# Fitting a helical minibinder to 4-oxalocrotonate tautomerase

Loops and helix ends pose an awkward chemical problem: exposed backbone, acidic side chains and small hydrophobic patches lie close together, and a binder has to accommodate them all. That was the surface on offer here, on 4-oxalocrotonate tautomerase from Pseudomonadota, and the binder was a 64-residue miniprotein. Nothing was measured at the bench; all structures and binding effects were computed.

Target sequence: MPFVRIHHPSGNDPLYPTALSKGVHRALVDVFGIPQDDYFQALTSHNAGTELIGPAEFMGITHSDDLVIIQITCAEGRTTEQKKALYEAIAENVSNDAGVPRDDVIINLVETKRENWSFGNGHAPFA

Starting binder: SRTERIMAAQMELEEAQSFVEVHEHQIRKSKDPDSPRNRKRAAKAEELKAKIIALKEYLAERLQ

Modelled complex:
Amino acid sequence: MPFVRIHHPSGNDPLYPTALSKGVHRALVDVFGIPQDDYFQALTSHNAGTELIGPAEFMGITHSDDLVIIQITCAEGRTTEQKKALYEAIAENVSNDAGVPRDDVIINLVETKRENWSFGNGHAPFA
Amino acid sequence: SRTERIMAAQMELEEAQSFVEVHEHQIRKSKDPDSPRNRKRAAKAEELKAKIIALKEYLAERLQ
Repeated sequence: MPFVRIHHPSGNDPLYPTALSKGVHRALVDVFGIPQDDYFQALTSHNAGTELIGPAEFMGITHSDDLVIIQITCAEGRTTEQKKALYEAIAENVSNDAGVPRDDVIINLVETKRENWSFGNGHAPFA
Repeated sequence: SRTERIMAAQMELEEAQSFVEVHEHQIRKSKDPDSPRNRKRAAKAEELKAKIIALKEYLAERLQ
């Protein structure tokens, strides 16, 4: 059930967004145990530097025009160790599959209560 | 089953081929193809090409 928002630079190969999307989803399946078909993502292409902005350096990490911002909303209950494993798996997958430098992979994980989810028709199936 | 394994290998082949194109496109559009990040992209593309060869050999043996 996680929602994923992927903000990425424009000007890549037409298959680049698919490589990002599948890399993130595979990490969620492998590390968080998400069912394969629980695939909810929005991808947005941006002009780097003007519409997708990050600091040139933050906490000793250097960023480039390859910067990708990934926001994941998921249910509560995962441990810190599971979250760390997810961040590592995402960085590994998108670097191997889509050529994103690991230093340019920014991740924000947002936990929400199960009652905060509706998948259509105004229903709250987990409330 | 043999059919499921062949289909899985075909999908893996197509996926690896697409990843090669993504990496090589990034290198081609760059003004500095020898940068550290592009050297990593080139190395990954070569690794994927070796995987593609192995998958093609596997499929050729199963489809004869």

In the starting model, the binder's first helix lay across the target's Gly11–Ala19 stretch and the helix end at Asn96–Gly99. Its second helix reached the target's Ser64, Asp66 and Pro101, and also met Asn96 and Gly99.

## Round 1: Phe19→Met

The Phe19→Met variant was compared with the starting design, and its predicted binding was far worse. The binder's Phe19 had rested against the target's Ala19 and Asp97; with methionine, the complex could not be modelled reliably. A flexible chain may be a poor replacement for a flat ring that fits this spot.

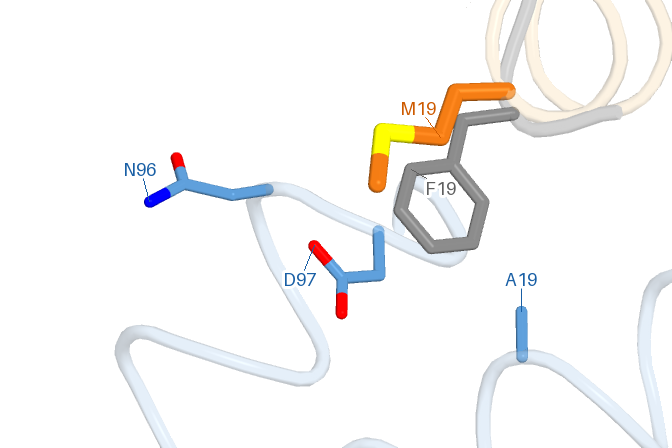
Phe19→Met beside the target's Ala19, Asn96 and Asp97, with the old side chain gray, the new one orange and target residues blue. These views use one predicted model apiece and draw its polar contacts as dashes; the description keeps to bonds found in a majority of the models.

## Round 2: His23→Phe

Binding after His23→Phe was predicted to be much weaker. The binder's His23 had hydrogen-bonded to the backbone of the target's Asn96 while lying against Asp97 and Gly99. Phenylalanine gave no trustworthy binding arrangement. It keeps a ring but lacks the imidazole nitrogens, so this helix end probably needs a polar partner.

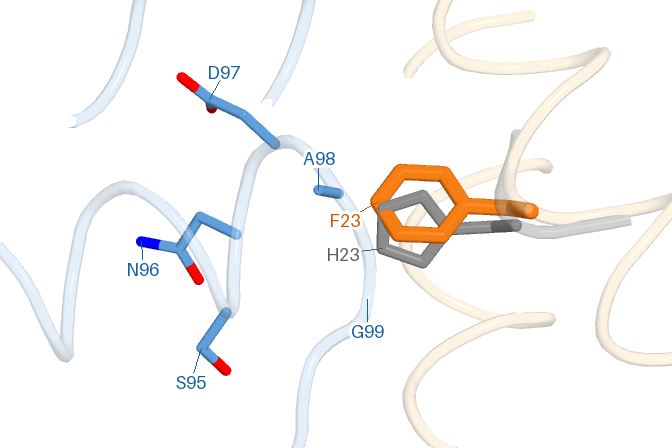
His23→Phe with target residues Ser95 through Gly99.

## Round 3: Glu15→Phe

For Glu15→Phe, computed binding to the target was far lower. The binder's Glu15 had only grazed the target's Lys22, yet the variant could not be placed with any certainty. So slight a contact hardly explains the loss, although a negative charge can attract a lysine without close packing.

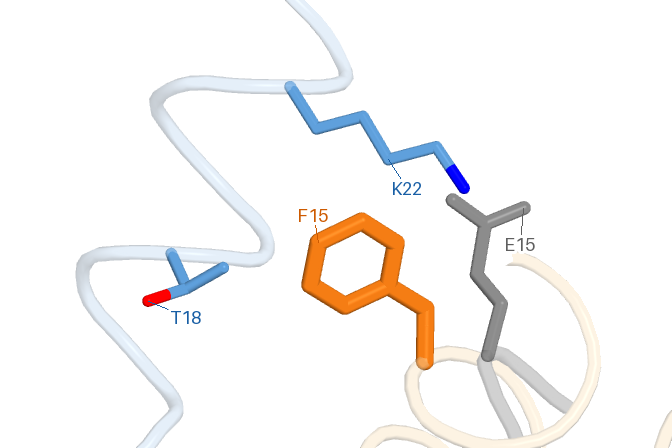
Glu15→Phe near the target's Thr18 and Lys22.

## Round 4: Gln26→Tyr

The Gln26→Tyr variant was judged far worse in predicted binding than the starting design. The binder's Gln26 had hydrogen-bonded to the backbone of the target's Ala98 and leaned on Gly99. With tyrosine, the binding geometry became uncertain. A long, rigid ring presumably could not put its hydroxyl where the slender amide had reached.

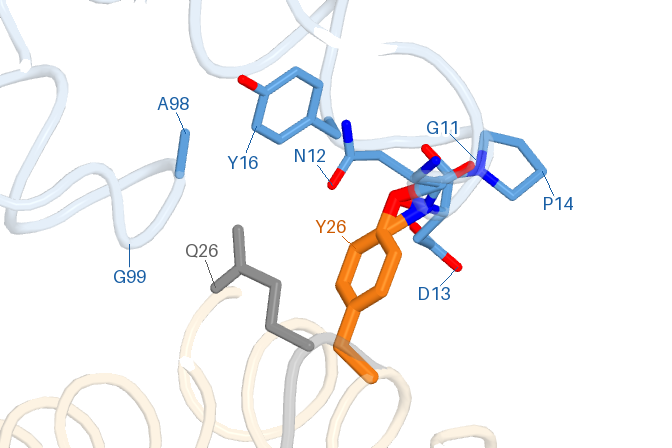
Gln26→Tyr among target residues including Asn12, Tyr16, Ala98 and Gly99.

## Round 5: Arg37→Lys

Predicted binding after Arg37→Lys was stronger, and this variant became the best design so far. Arg37, on the binder's second helix, had formed a salt bridge with the target's Asp66, hydrogen-bonded to Ser64 and sat against Pro101. Lysine kept the Asp66 and Pro101 contacts but not the hydrogen bond. The contacts do not explain the gain; perhaps the smaller charged group was easier to accommodate.

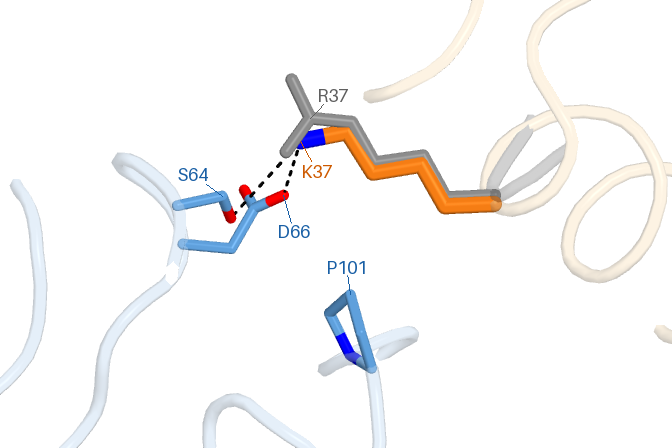
Arg37→Lys with the target's Ser64, Asp66 and Pro101.

## Round 6: Glu15→Gln/Lys37→Arg

For Glu15→Gln/Lys37→Arg, modelled binding was far lower than for the best design so far, so Lys37 stayed. The binder's Gln15 had no consistent partner, whereas glutamate had brushed the target's Lys22. Arg37 recovered the Ser64 hydrogen bond and kept the Asp66 and Pro101 contacts. Undoing the previous gain probably cost something, and neutralizing position 15 may have too, but this pair could not apportion the loss.

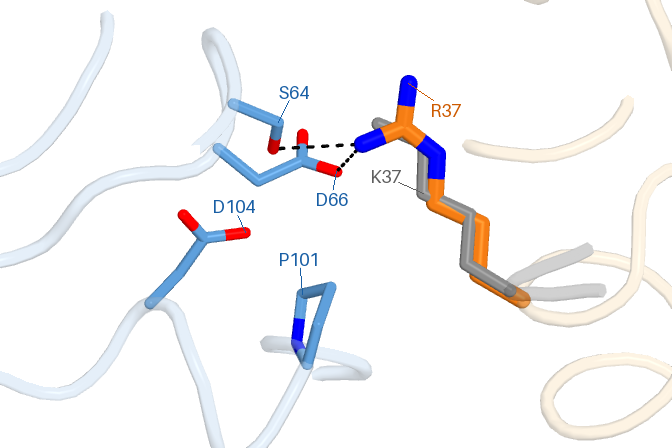
Lys37→Arg with the target's Ser64, Asp66, Pro101 and Asp104.

## Round 7: Ser18→Phe

Set against the Lys37 design, Ser18→Phe was predicted to bind far worse. The binder's small Ser18 had nestled against the target's Leu15, and no dependable complex emerged with phenylalanine. A neighbouring leucine might seem to invite a hydrophobic ring, but there was probably too little room.

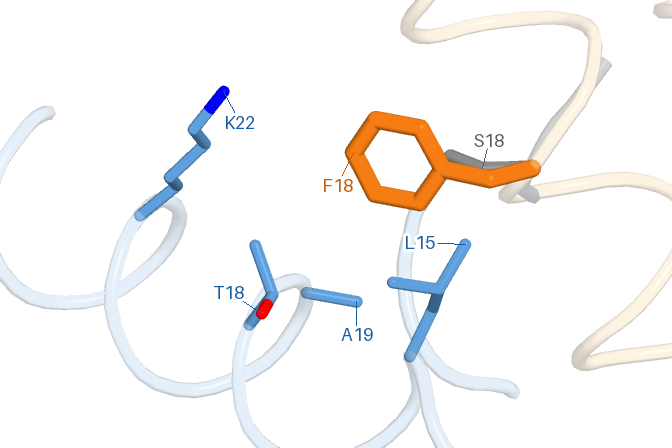
Ser18→Phe near the target's Leu15, Thr18, Ala19 and Lys22.

## Round 8: Glu15→Arg

Binding after Glu15→Arg was computed to be weaker. In place of glutamate's glancing contact with the target's Lys22, arginine formed a salt bridge with Asp97, but also approached the like-charged Arg26. Elsewhere, the binder's Ser18 left Leu15, His23 left Gly99, and His25 lost its hydrogen bond to the Asp13 backbone.

The new ion pair apparently did not pay for these changes. Every replacement at position 15 had removed the negative charge, suggesting that an acid suited this basic edge of the target.

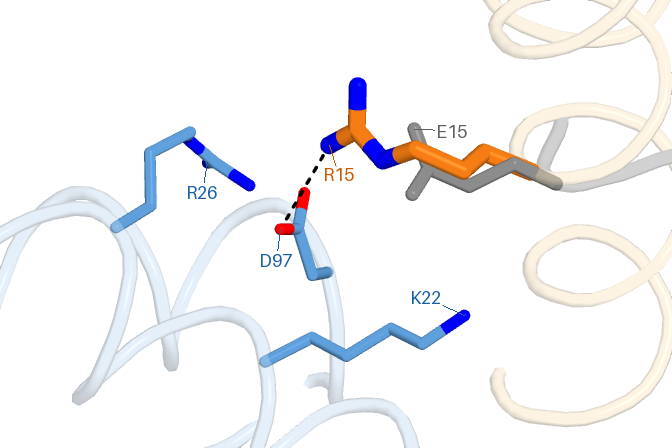
Glu15→Arg with the target's Lys22, Arg26 and Asp97.

## Round 9: Phe19→Trp

For Phe19→Trp, predicted binding was much lower. Phenylalanine's packing on the target's Ala19 and Asp97 gave way to an unreliable placement of the binder. With methionine also disfavoured, neither hydrophobicity nor aromaticity seemed sufficient; the size and shape of the phenyl ring probably mattered.

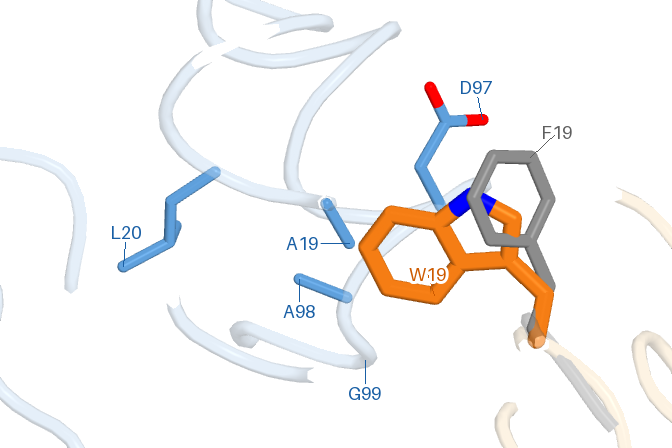
Phe19→Trp, superposed on the earlier design's pose, near target residues including Ala19, Leu20 and Asp97.

## Round 10: Glu21→Phe

The Glu21→Phe variant was judged worse in modelled binding than the best design so far. The binder's Glu21 had sat close to another acid, the target's Asp13. Phenylalanine removed that pairing and packed against Asp13 and Leu15, while the binder's Lys29 gained a hydrogen bond to Asn12.

However, the binder's Val22 lost contact with Asp13, His25 lost its bond to the Asp13 backbone, and Gln26 left Gly99. The ring may have unsettled its neighbours while offering the aspartate no complementary charge.

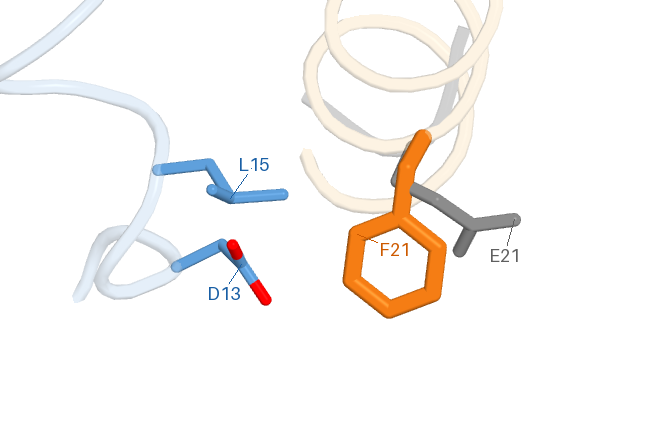
Glu21→Phe beside the target's Asp13 and Leu15.

## Round 11: Val22→Ala/Lys37→Asn

Binding after Val22→Ala/Lys37→Asn was expected to be far weaker. The binder's Val22 had filled a niche lined by the target's Asp13, Leu15, Tyr16 and Ala98, and Lys37 had paired with Asp66 beside Pro101. The variant had no convincing docked position. Alanine would leave space unfilled and asparagine cannot form a salt bridge, so either or both could have been responsible.

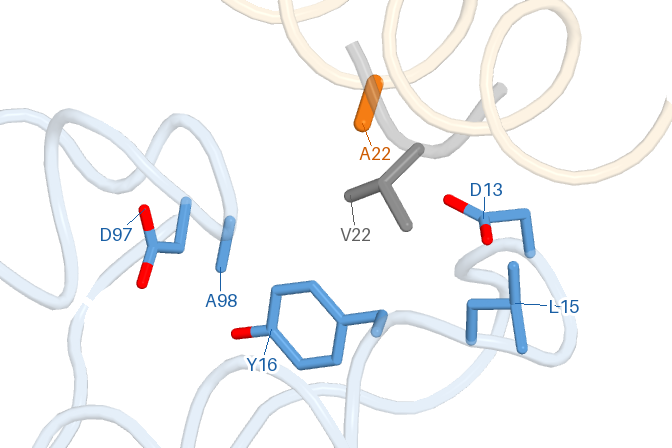
Val22→Ala among target residues including Asp13, Leu15, Tyr16 and Ala98.

## Round 12: Lys29→Asp

For Lys29→Asp, computed binding was sharply lower. The binder's Lys29 had lain against the target's Gly11 and hydrogen-bonded to its backbone; with aspartate, the interface could not be resolved. Aspartate is shorter, cannot donate to a carbonyl when ionized, and brings negative charge toward a loop already carrying Asp13, any of which may have hurt.

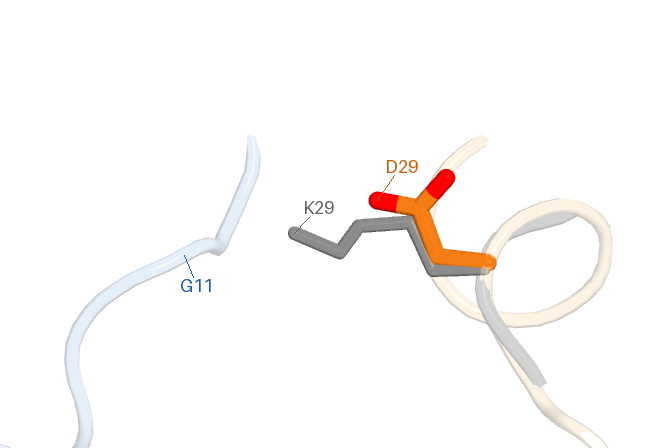
Lys29→Asp, superposed on the earlier design's pose, beside the target's Gly11.

## Round 13: Lys44→Arg

The Lys44→Arg variant was predicted to bind better than the Lys37 design and replaced it as the best design so far, carrying both substitutions. The binder's Lys44 had packed against the target's Asn96 and hydrogen-bonded to it. Arginine kept the packing but bonded to the Asn96 backbone, and the binder's His23 gained contact with Ala98. Helix C-termini expose carbonyl oxygens, which plausibly suited the broad guanidinium donor.

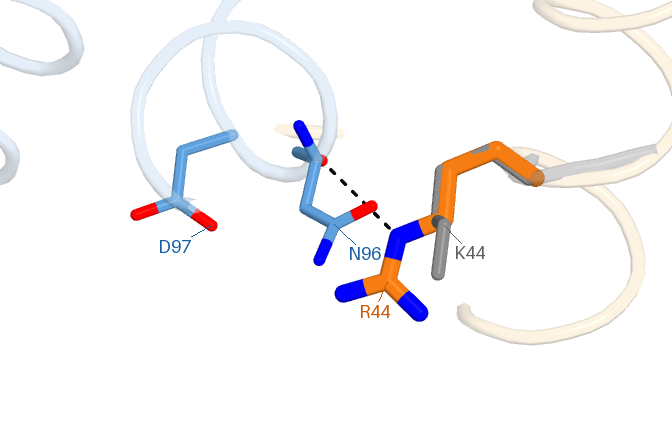
Lys44→Arg with the target's Asn96 and Asp97.

## Round 14: Arg41→Gly

Modelled binding after Arg41→Gly was far weaker than for the Lys37/Arg44 design. The binder's Arg41 had linked two target loops, through a salt bridge with Asp66 and a hydrogen bond to the Gly99 backbone. Glycine yielded no credible complex. It cannot make either side-chain interaction, and might also have loosened the second helix.

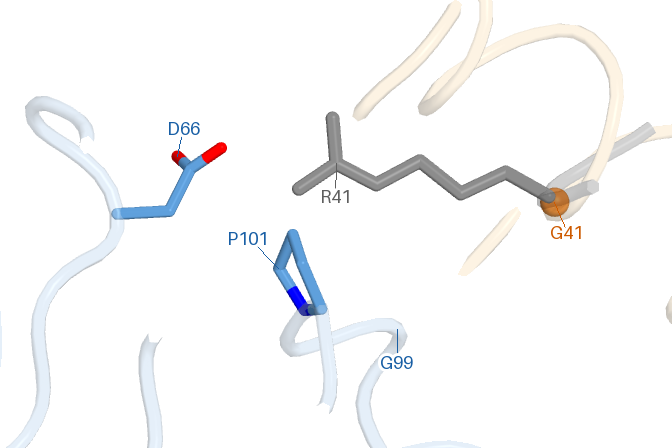
Arg41→Gly near the target's Asp66, Gly99 and Pro101.

## Round 15: Arg41→Met

For Arg41→Met, predicted binding was far lower, and the binder's position was again poorly defined. Methionine is long and favours helices, but cannot reproduce arginine's bonds to the target's Asp66 and Gly99. Taken with glycine, this suggested that the charged, hydrogen-donating tip was what mattered.

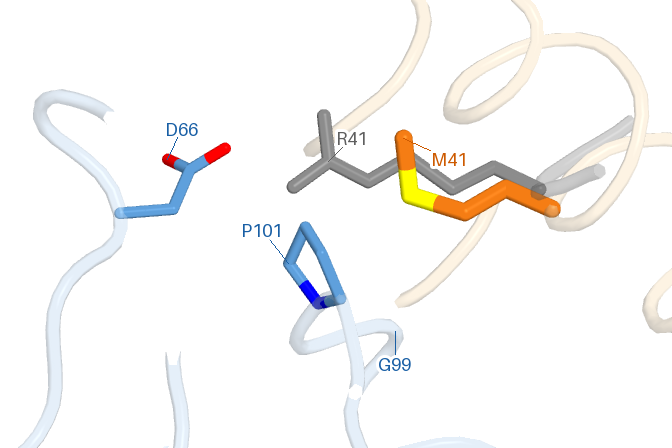
Arg41→Met near the target's Asp66, Gly99 and Pro101.

## Round 16: Glu21→Arg/Val22→Ile

The Glu21→Arg/Val22→Ile variant was judged better in predicted binding than the best design so far, and both substitutions were kept. The binder's Arg21 replaced the like-charge pairing at the target's Asp13 with a salt bridge, and packed against Asp13 and Leu15. Ile22 kept valine's partners: Asp13, Leu15, Tyr16 and Ala98. The binder's His25 gained a hydrogen bond to the Gly11 backbone, while His23 lost contact with Ala98.

Unlike phenylalanine, arginine complemented the aspartate, and isoleucine may have filled its niche more snugly. Neither was tried alone, so the credit belonged to the pair.

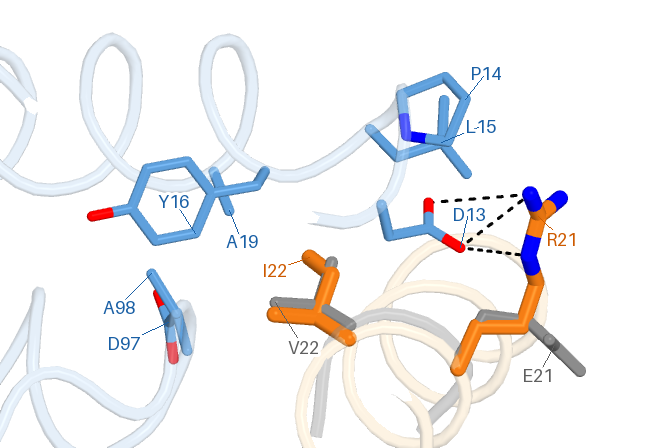
Glu21→Arg/Val22→Ile with target residues including Asp13, Leu15, Tyr16 and Ala98.

## The resulting design

The best design overall carried Glu21→Arg/Val22→Ile/Arg37→Lys/Lys44→Arg. Its predicted binding was far better than that of the starting design, and its interface was modelled with confidence. In this model, the binder's Lys37 also hydrogen-bonded to the target's Ser64, and Gln26 to Asn12.

Final binder: SRTERIMAAQMELEEAQSFVRIHEHQIRKSKDPDSPKNRKRAARAEELKAKIIALKEYLAERLQ

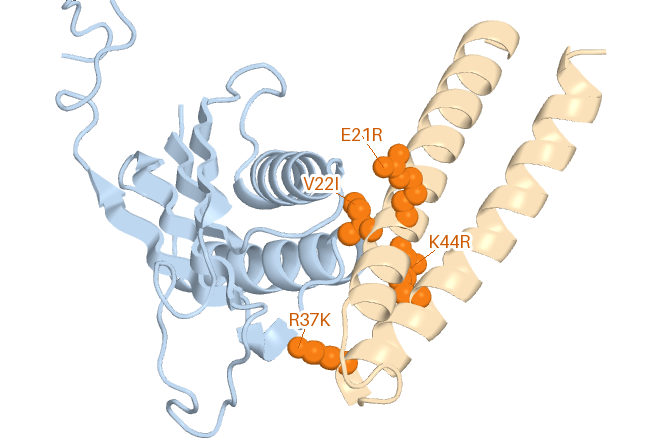
The whole final complex, with the target pale blue, the binder pale orange and side chains that differ from the start as orange spheres.

## What this target wants from a binder

On the binder's first helix, the predictions favoured closely fitted packing: a small residue at 18 against the target's Leu15, phenylalanine at 19 against Ala19 and Asp97, and a branched aliphatic at 22 between Leu15, Tyr16 and Ala98. Ile22 was favoured together with Arg21, which faced Asp13. Around these, the binder's His23, Gln26 and Lys29 offered polar groups to backbone-rich surfaces, as did the untested His25. Glutamate remained the preference at 15, near the target's Lys22.

On the second helix, the predictions favoured positive hydrogen-bond donors chosen position by position: lysine at 37 and arginine at 41 for the target's Asp66, and arginine at 44 for the Asn96 backbone.

They argued against new aromatic rings at binder positions 15, 18, 21, 23 and 26, methionine or tryptophan at 19, arginine at 15, an acid at 29, and uncharged replacements for Arg41.